Researcher: How does a binder grip a surface where exposed hydrophobic side chains lie among charges of both signs and open backbone groups? That is the problem at this site on a TusA family sulfurtransferase from Alphaproteobacteria.

The target sequence: MQYRFGTSSKESSIVENIADQFLDITSLVCPMTFVRTKLAIERLNSGQTLEVRMNYGEPSRNVPASLREHGYIVADLQPENPASPDGVQRLLVKKP

The starting nanobody: QVQLVESGGGLAKPGGSLRLSCVATGTFFSIALMGWYRQAPGKDRELVAEISKDGSTKYADSVKGRFTISRDDAKNAVYLQMSDLKSEDTAVYYCNIWGVATVGGSYRIFSYWGQGTRVTVSS

Folding the sequences together gives this model.
Amino acid sequence: MQYRFGTSSKESSIVENIADQFLDITSLVCPMTFVRTKLAIERLNSGQTLEVRMNYGEPSRNVPASLREHGYIVADLQPENPASPDGVQRLLVKKP
Amino acid sequence: QVQLVESGGGLAKPGGSLRLSCVATGTFFSIALMGWYRQAPGKDRELVAEISKDGSTKYADSVKGRFTISRDDAKNAVYLQMSDLKSEDTAVYYCNIWGVATVGGSYRIFSYWGQGTRVTVSS
């Protein structure tokens, strides 16, 4: 999945409104939520992004916290549906 | 579309300094994360520095104490002050502005890369 290089850094300013890879962990529970996320990020090249779809609650608290502890760069969580702030969450993670 | 304009690269001697700038043009969201990456010939791209929206920073070990990242959200700009330059700092440097936002009730991801600015450090 690390081969989703639709944008080249040499082709600057080409807009990508999608992450380089996507992972849905809504069917998983701790600790597999973090384990599978970490494995997915480790397949990326430096500067590439992973979008993670996860359930609100324990996953949305612990996965971002654990990623930060491991040195990954994490954007703020956003609800997938803004009208449902306690619904499914989306997280964007960058491979350092 | 957002476009990033990088500047400030060039030739430097060991021990010298350069300041890289990256300014976004076009429509842009101010809650971005911003960073600098570099790629030397024949090597993989690597992180140099990242700065989060709250101002917290992350640096590669190889540049800690020598490089400083900063941001100016009013100008949609990110900067890299490079000091005590070494030959191993020779690379093409790329800025990246990225993040997530809710716009008009919709979740949106953005990630924009510059074209790169070359830094050469040689005696």
């Amino acid at each position: 999945m690390q081969y989703r290089f639709g944008t080249s850094s040499k082709e600057s300013s080409i807009v990508e409104n999608i992450a380089d890879q996507f992972l849905d962990i809504t069917s998983l529970v701790c600790p597999m939520t973090f384990v599978r996320t970490k494995l997915a990020i480790e397949r990326l090249n430096s500067g590439q992004t992973l979008e993670v779809r996860m359930n609100y609650g324990e996953p949305s608290r612990n996965v971002p916290a654990s990623l930060r502890e491991h040195g990954y760069i994490v954007a703020d969580l956003q609800p997938e549906n803004p009208a449902s702030p306690d619904g499914v969450q989306r997280l964007l993670v960058k491979k350092p | 579309q957002v476009q990033l304009v990088e500047s400030g690269g060039g030739l430097a001697k060991p021990g010298g300094s350069l300041r890289l700038s990256c300014v976004a043009t076009g429509t842009f969201f101010s809650i971005a994360l911003m960073g600098w990456y570099r790629q030397a010939p024949g090597k993989d791209r690597e992180l140099v520095a990242e700065i989060s929206k709250d101002g917290s920073t992350k640096y590669a070990d190889s540049v800690k104490g020598r490089f400083t990242i900063s941001r100016d959200d009013a100008k949609n700009a990110v900067y890299l002050q490079m000091s005590d330059l070494k030959s191993e700092d020779t690379a093409v440097y790329y800025c990246n502005i990225w993040g997530v936002a809710t716009v008009g009730g919709s979740y949106r991801i953005f990630s924009y890369w510059g074209q790169g600015t070359r830094v050469t450090v040689s005696s």

Modeller: It has to cover the greasy patches while giving partners to the polar groups it buries. Every structure and binding effect here is computed, not measured in a laboratory. Residues are numbered sequentially along each chain, not by an antibody scheme, and the baseline is the best design so far.

Researcher: In the binder, CDR2 Lys53 forms a salt bridge with target Asp76, and CDR3 Val100 rests against target Gln78 and Leu92. How do K53S and V100N together change predicted affinity?

Modeller: They probably raise it, and both enter the baseline. The pose shifts, leaving Ser53 only brushing Asp76, while Asn100 hydrogen-bonds to the Asp76 backbone and still meets Leu92. That bond may outweigh the lost salt bridge, but neither mutation can be credited alone.

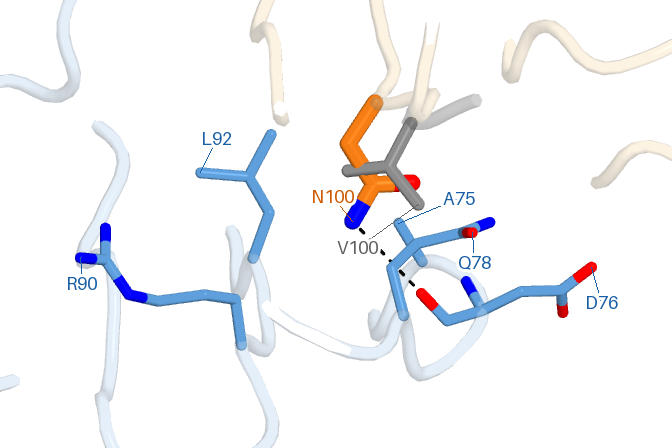
V100N, with the old side chain gray, the new one orange, and target residues including Asp76, Gln78 and Leu92 blue. In every panel, a dashed line is a polar contact in that particular model; only those that persist from model to model count as bonds in the text.

Researcher: Ser52 and Ser56 in CDR2 have no steady target contact. What is the expected affinity change for S52G with S56R?

Modeller: A decrease. In a shifted pose, Gly52 grazes target Ile73 and Arg56 lies against target Arg68. The neighbouring positive charges may repel, and glycine may also loosen the loop.

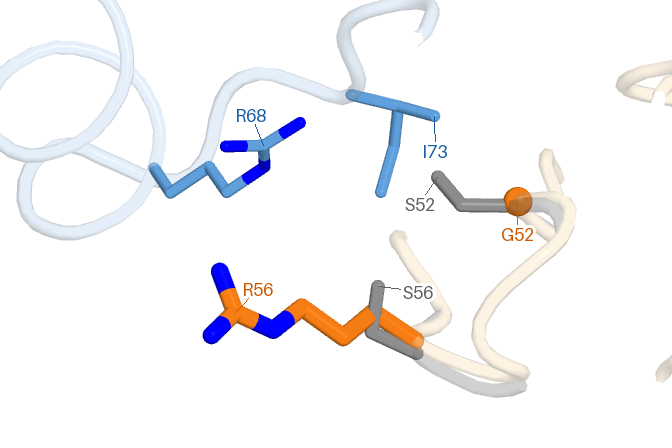
S52G and S56R beside target Arg68 and Ile73, with the old binder laid onto the new pose.

Researcher: Binder Ser111, in CDR3, makes a backbone-to-backbone hydrogen bond with target Glu16. What's S111D, combined with S56R at the noncontacting serine, likely to do to binding?

Modeller: The prediction is a large loss. The pose shifts, Asp111 merely skims target Ser13, and Arg56 again approaches target Arg68. Binder Ser53 gains hydrogen bonding to target Asp76, but binder Asp54 comes near that same acid. Binder Leu33, Tyr37 and Leu47 lose contacts with target Ala75, Gly47 and Ser46, respectively. Like charges and lost backbone pairing could both contribute.

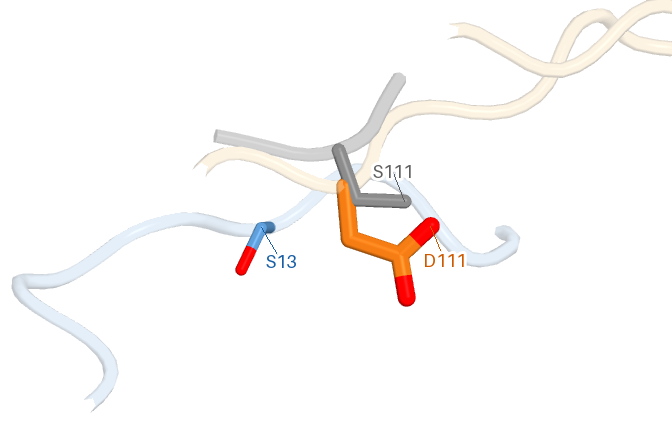
S111D near target Ser13, with the old binder laid onto the new pose.

Researcher: In CDR3, Thr102 touches target Pro82, and Tyr107 lies across target Glu51, Gln78 and Arg90. Does the variant with T102V and Y107I lose or gain modelled affinity?

Modeller: It loses a great deal, and no reliable bound arrangement emerges. Isoleucine may be a poor substitute for a flat ring spread over long polar side chains, though the valine could share the blame.

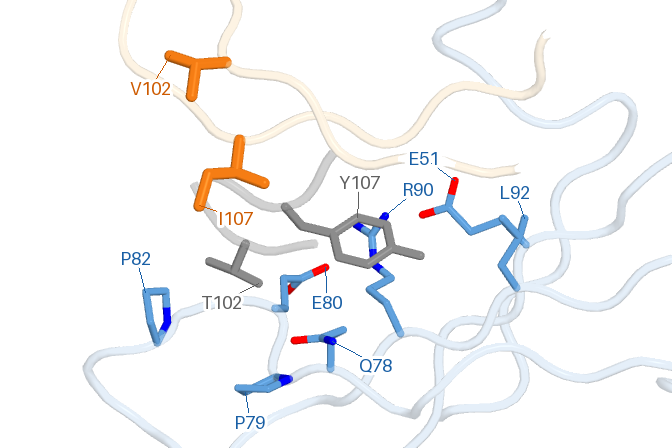
T102V and Y107I laid onto the earlier pose, among target residues including Glu51, Gln78, Pro82 and Arg90.

Researcher: Phe28 in CDR1 makes no lasting target contact. Does F28P retain, exceed or fall short of the baseline's predicted binding?

Modeller: It roughly retains it, and the baseline keeps phenylalanine. Proline finds no steady partner either, which suggests this position contributes little to the interface.

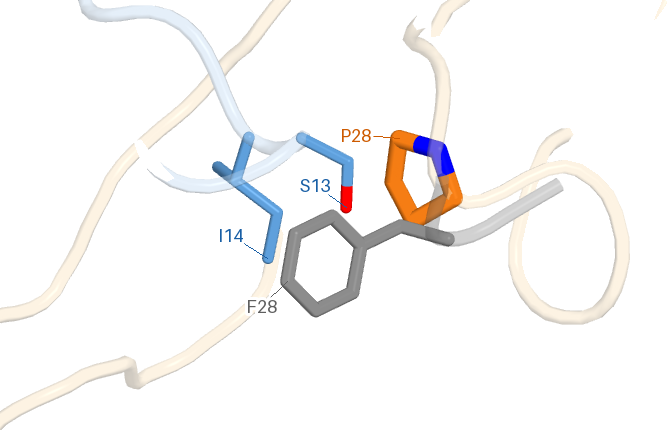
F28P with target Ser13 and Ile14, the old binder laid onto the new pose.

Researcher: In CDR3, Asn96 hydrogen-bonds to target Lys94, while Phe110 only grazes target Glu16. How do N96L and F110W change computed affinity?

Modeller: They probably lower it sharply, and the binder's placement becomes uncertain. Leucine's side chain cannot accept a hydrogen bond from the lysine, and tryptophan may crowd the loop, but their effects cannot be separated here.

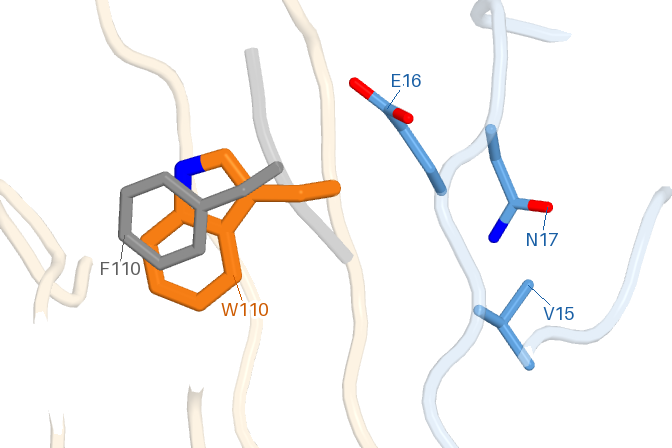
F110W beside target Val15, Glu16 and Asn17.

Researcher: What affinity change is expected from T102A with S111G, at the binder residues that meet target Pro82 and the backbone of target Glu16?

Modeller: A large decrease, with no dependable pose. Glycine can still make backbone hydrogen bonds, but its flexibility may make that pairing costlier to hold. Alanine also offers the proline less surface.

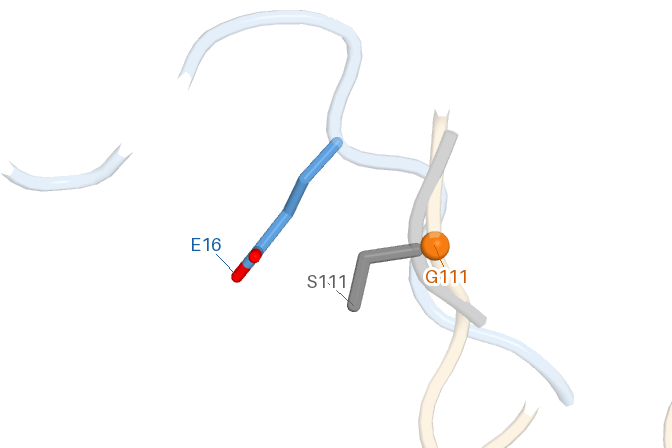
S111G laid onto the earlier pose, beside target Glu16.

Researcher: What's Y107R alone likely to do to binding, given the tyrosine's contacts with target Glu51, Gln78 and Arg90?

Modeller: It is predicted to diminish it greatly, leaving no trustworthy pose. Arginine might look like a partner for Glu51, but Arg90 is also close. This mixed-charge patch seems to prefer a neutral aromatic ring, which fits the earlier isoleucine variant too.

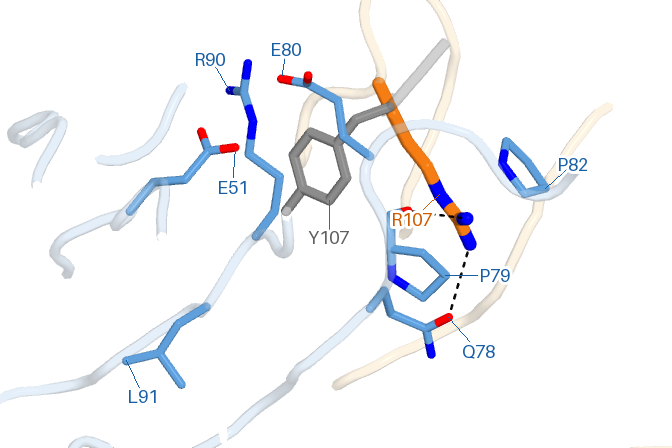
Y107R among target residues including Glu51, Gln78 and Arg90.

Researcher: Binder Asn96 bonds to target Lys94, and Gly99 in CDR3 just reaches target Leu92. Does N96D with G99F gain or lose predicted affinity?

Modeller: It loses affinity. The pose shifts and Asp96 forms a salt bridge with Lys94, but binder Glu50 loses its own bridge to that lysine. Phe99 hardly engages Leu92, and binder Tyr37 gains a hydrogen bond to the backbone of target Lys95. The variant appears to trade one bridge for another while adding bulk that buys little packing.

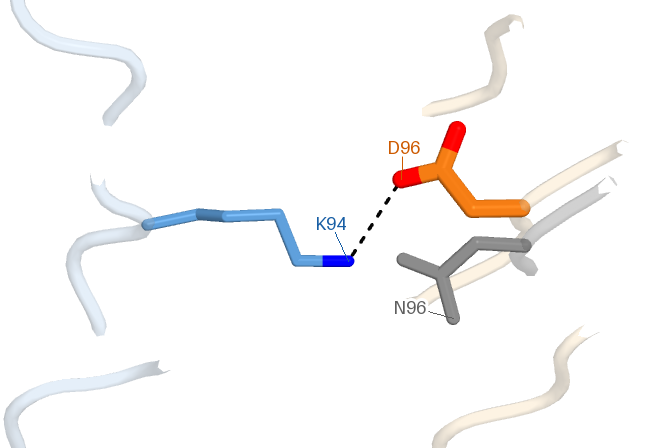
N96D beside target Lys94.

Researcher: With T102D, at the threonine resting on target Pro82, does modelled binding match, exceed or fall short of the baseline?

Modeller: It about matches it, so threonine stays. Asp102 still lies against Pro82, suggesting that this contact can accommodate another small polar residue, even a charged one.

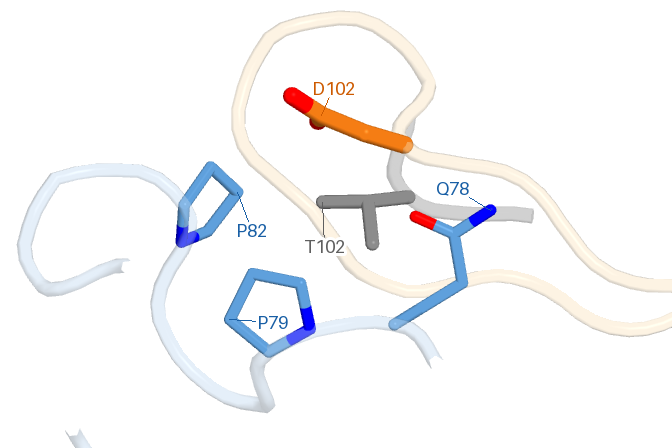
T102D with target Gln78, Pro79 and Pro82.

Researcher: Binder Gly99 and Phe110 make only glancing contact with target Leu92 and Glu16, respectively. How do G99V and F110E change predicted affinity?

Modeller: They probably reduce it severely, and no convincing complex emerges. Such light contacts hardly explain that. Either residue might instead help to shape CDR3.

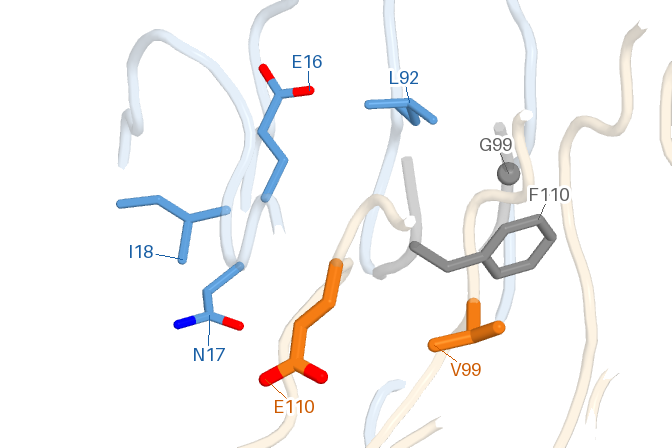
G99V and F110E with target Glu16, Asn17, Ile18 and Leu92.

Researcher: What is the expected affinity change for F110E by itself, at the ring that brushes target Glu16?

Modeller: A steep decrease. The binder takes a different pose, with Glu110 just reaching target His70, so this mutation is damaging without G99V. The ring may support the loop from within, or Glu16 may repel the new acid in the original pose.

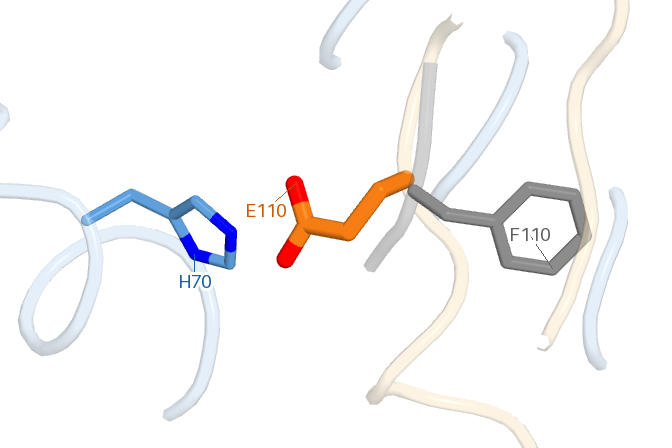
F110E near target His70, with the old binder laid onto the new pose.

Researcher: Ile109 in CDR3 nestles against target Asn17, Glu51 and Leu92. What's I109N likely to do to binding?

Modeller: Weaken it substantially, by the predictions, which settle on no clear pose. Asparagine is similar in size but polar, so it probably covers the leucine poorly and costs more to remove from water.

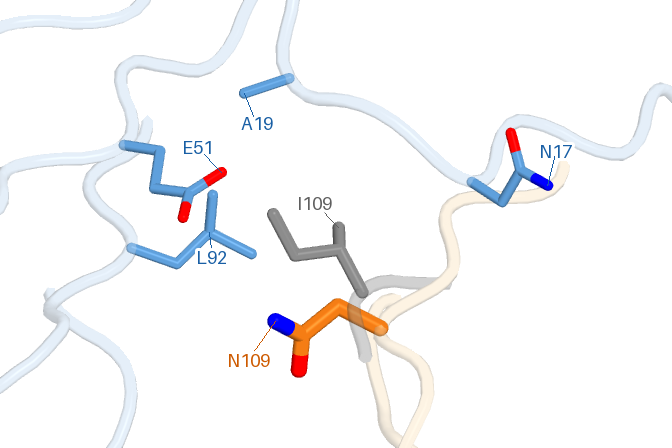
I109N laid onto the earlier pose, with target Asn17, Ala19, Glu51 and Leu92.

Researcher: Lys58 in CDR2 hydrogen-bonds to the backbone of target Gly71 and lies along target Ile73 and Pro96. Does K58N lose or gain computed affinity?

Modeller: It loses heavily, and the new contacts cannot be assigned with confidence. Lysine offers a long hydrocarbon stem for packing and an amine tip for bonding. Asparagine is probably too short to do both jobs.

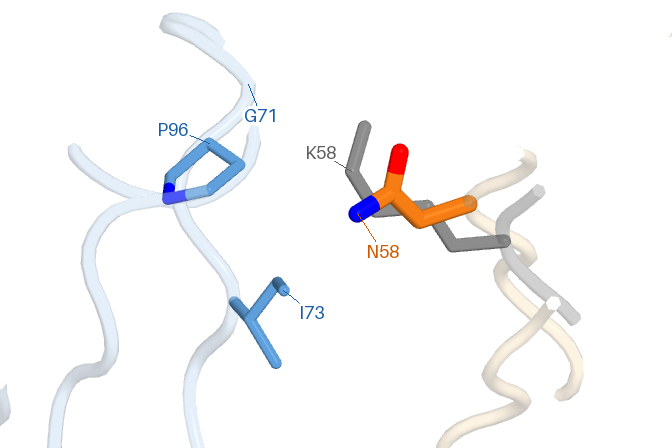
K58N with target Gly71, Ile73 and Pro96.

Researcher: Does G99Y, at the glycine skimming target Leu92, retain, exceed or fall short of the baseline's predicted binding?

Modeller: It falls far short, without a well-defined pose. Phenylalanine and valine here also appear in losing variants, but this one isolates the position. The loop may need glycine's small size or its unusual backbone angles.

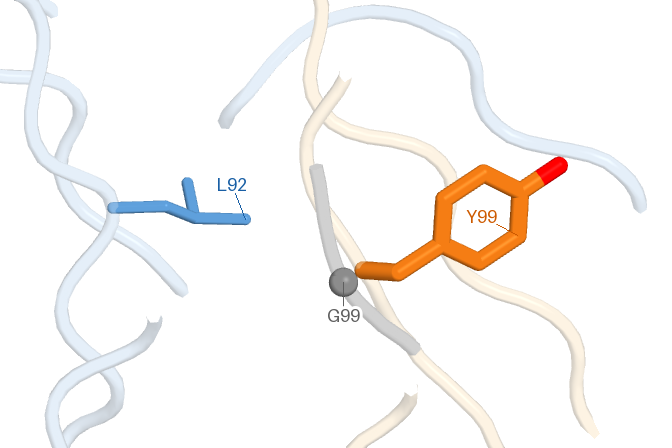
G99Y laid onto the earlier pose, beside target Leu92.

Researcher: Ala101 in CDR3 has only faint contact with target Gln78. How does A101V change modelled affinity?

Modeller: It probably raises it, and the mutation joins the baseline. Val101 also only grazes Gln78, so the contacts don't explain the gain. A branched side chain might stiffen the loop in a useful shape.

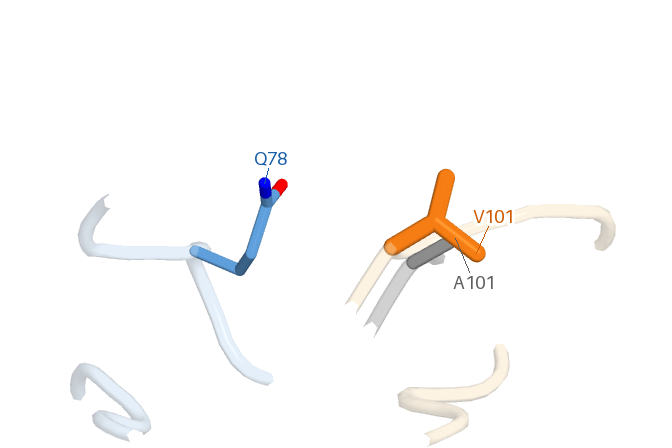
A101V beside target Gln78.

Researcher: Which design comes out best overall?

Modeller: The one carrying K53S, V100N and A101V. It is predicted to bind far better than the starting nanobody, with moderate confidence in its modelled interface.

Its sequence: QVQLVESGGGLAKPGGSLRLSCVATGTFFSIALMGWYRQAPGKDRELVAEISSDGSTKYADSVKGRFTISRDDAKNAVYLQMSDLKSEDTAVYYCNIWGNVTVGGSYRIFSYWGQGTRVTVSS

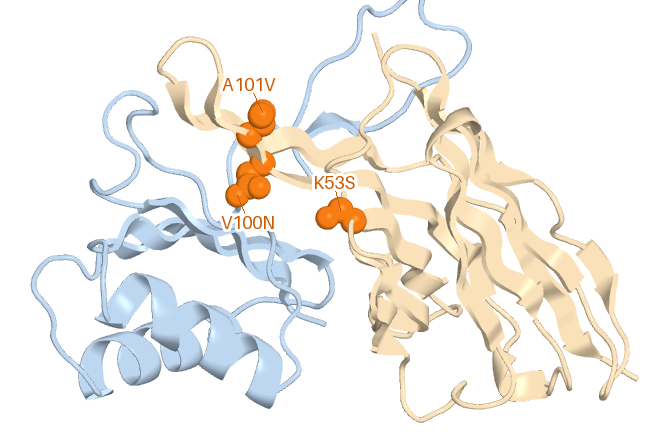
The final complex, with the target pale blue, the binder pale orange, and the side chains from K53S, V100N and A101V as orange spheres.

Researcher: What does this target want from a binder?

Modeller: The predictions favor hydrophobic cover over target Ile73 and Leu92, ringed by polar partners. Binder Trp98 spans both residues, though no variant probes it, and binder Ile109 adds nonpolar packing on Leu92. They also favor a long lysine at binder position 58 and an aromatic tyrosine at 107. Target Lys94 is already served by binder Glu50 and Asn96, and another acid there shows no benefit.

Backbone hydrogen bonds recur around the site. Binder Asn100, Thr102 and Ser111 reach the main chain of target Asp76, Pro79 and Glu16, respectively, and small polar residues seem to suit those positions. The unmutated framework contributes too, with Arg45 and Leu47 bonding to target Ser46 and Trp113 pairing with the backbone of target Ile14.

Within CDR3, the predictions favor glycine at 99, valine at 101 and phenylalanine at 110, although these scarcely touch the target. They argue against bulk at 99, a polar residue at 109, an acid at 110, a shorter side chain at 58, and arginine at 56 or 107, where the target's own arginines lie close.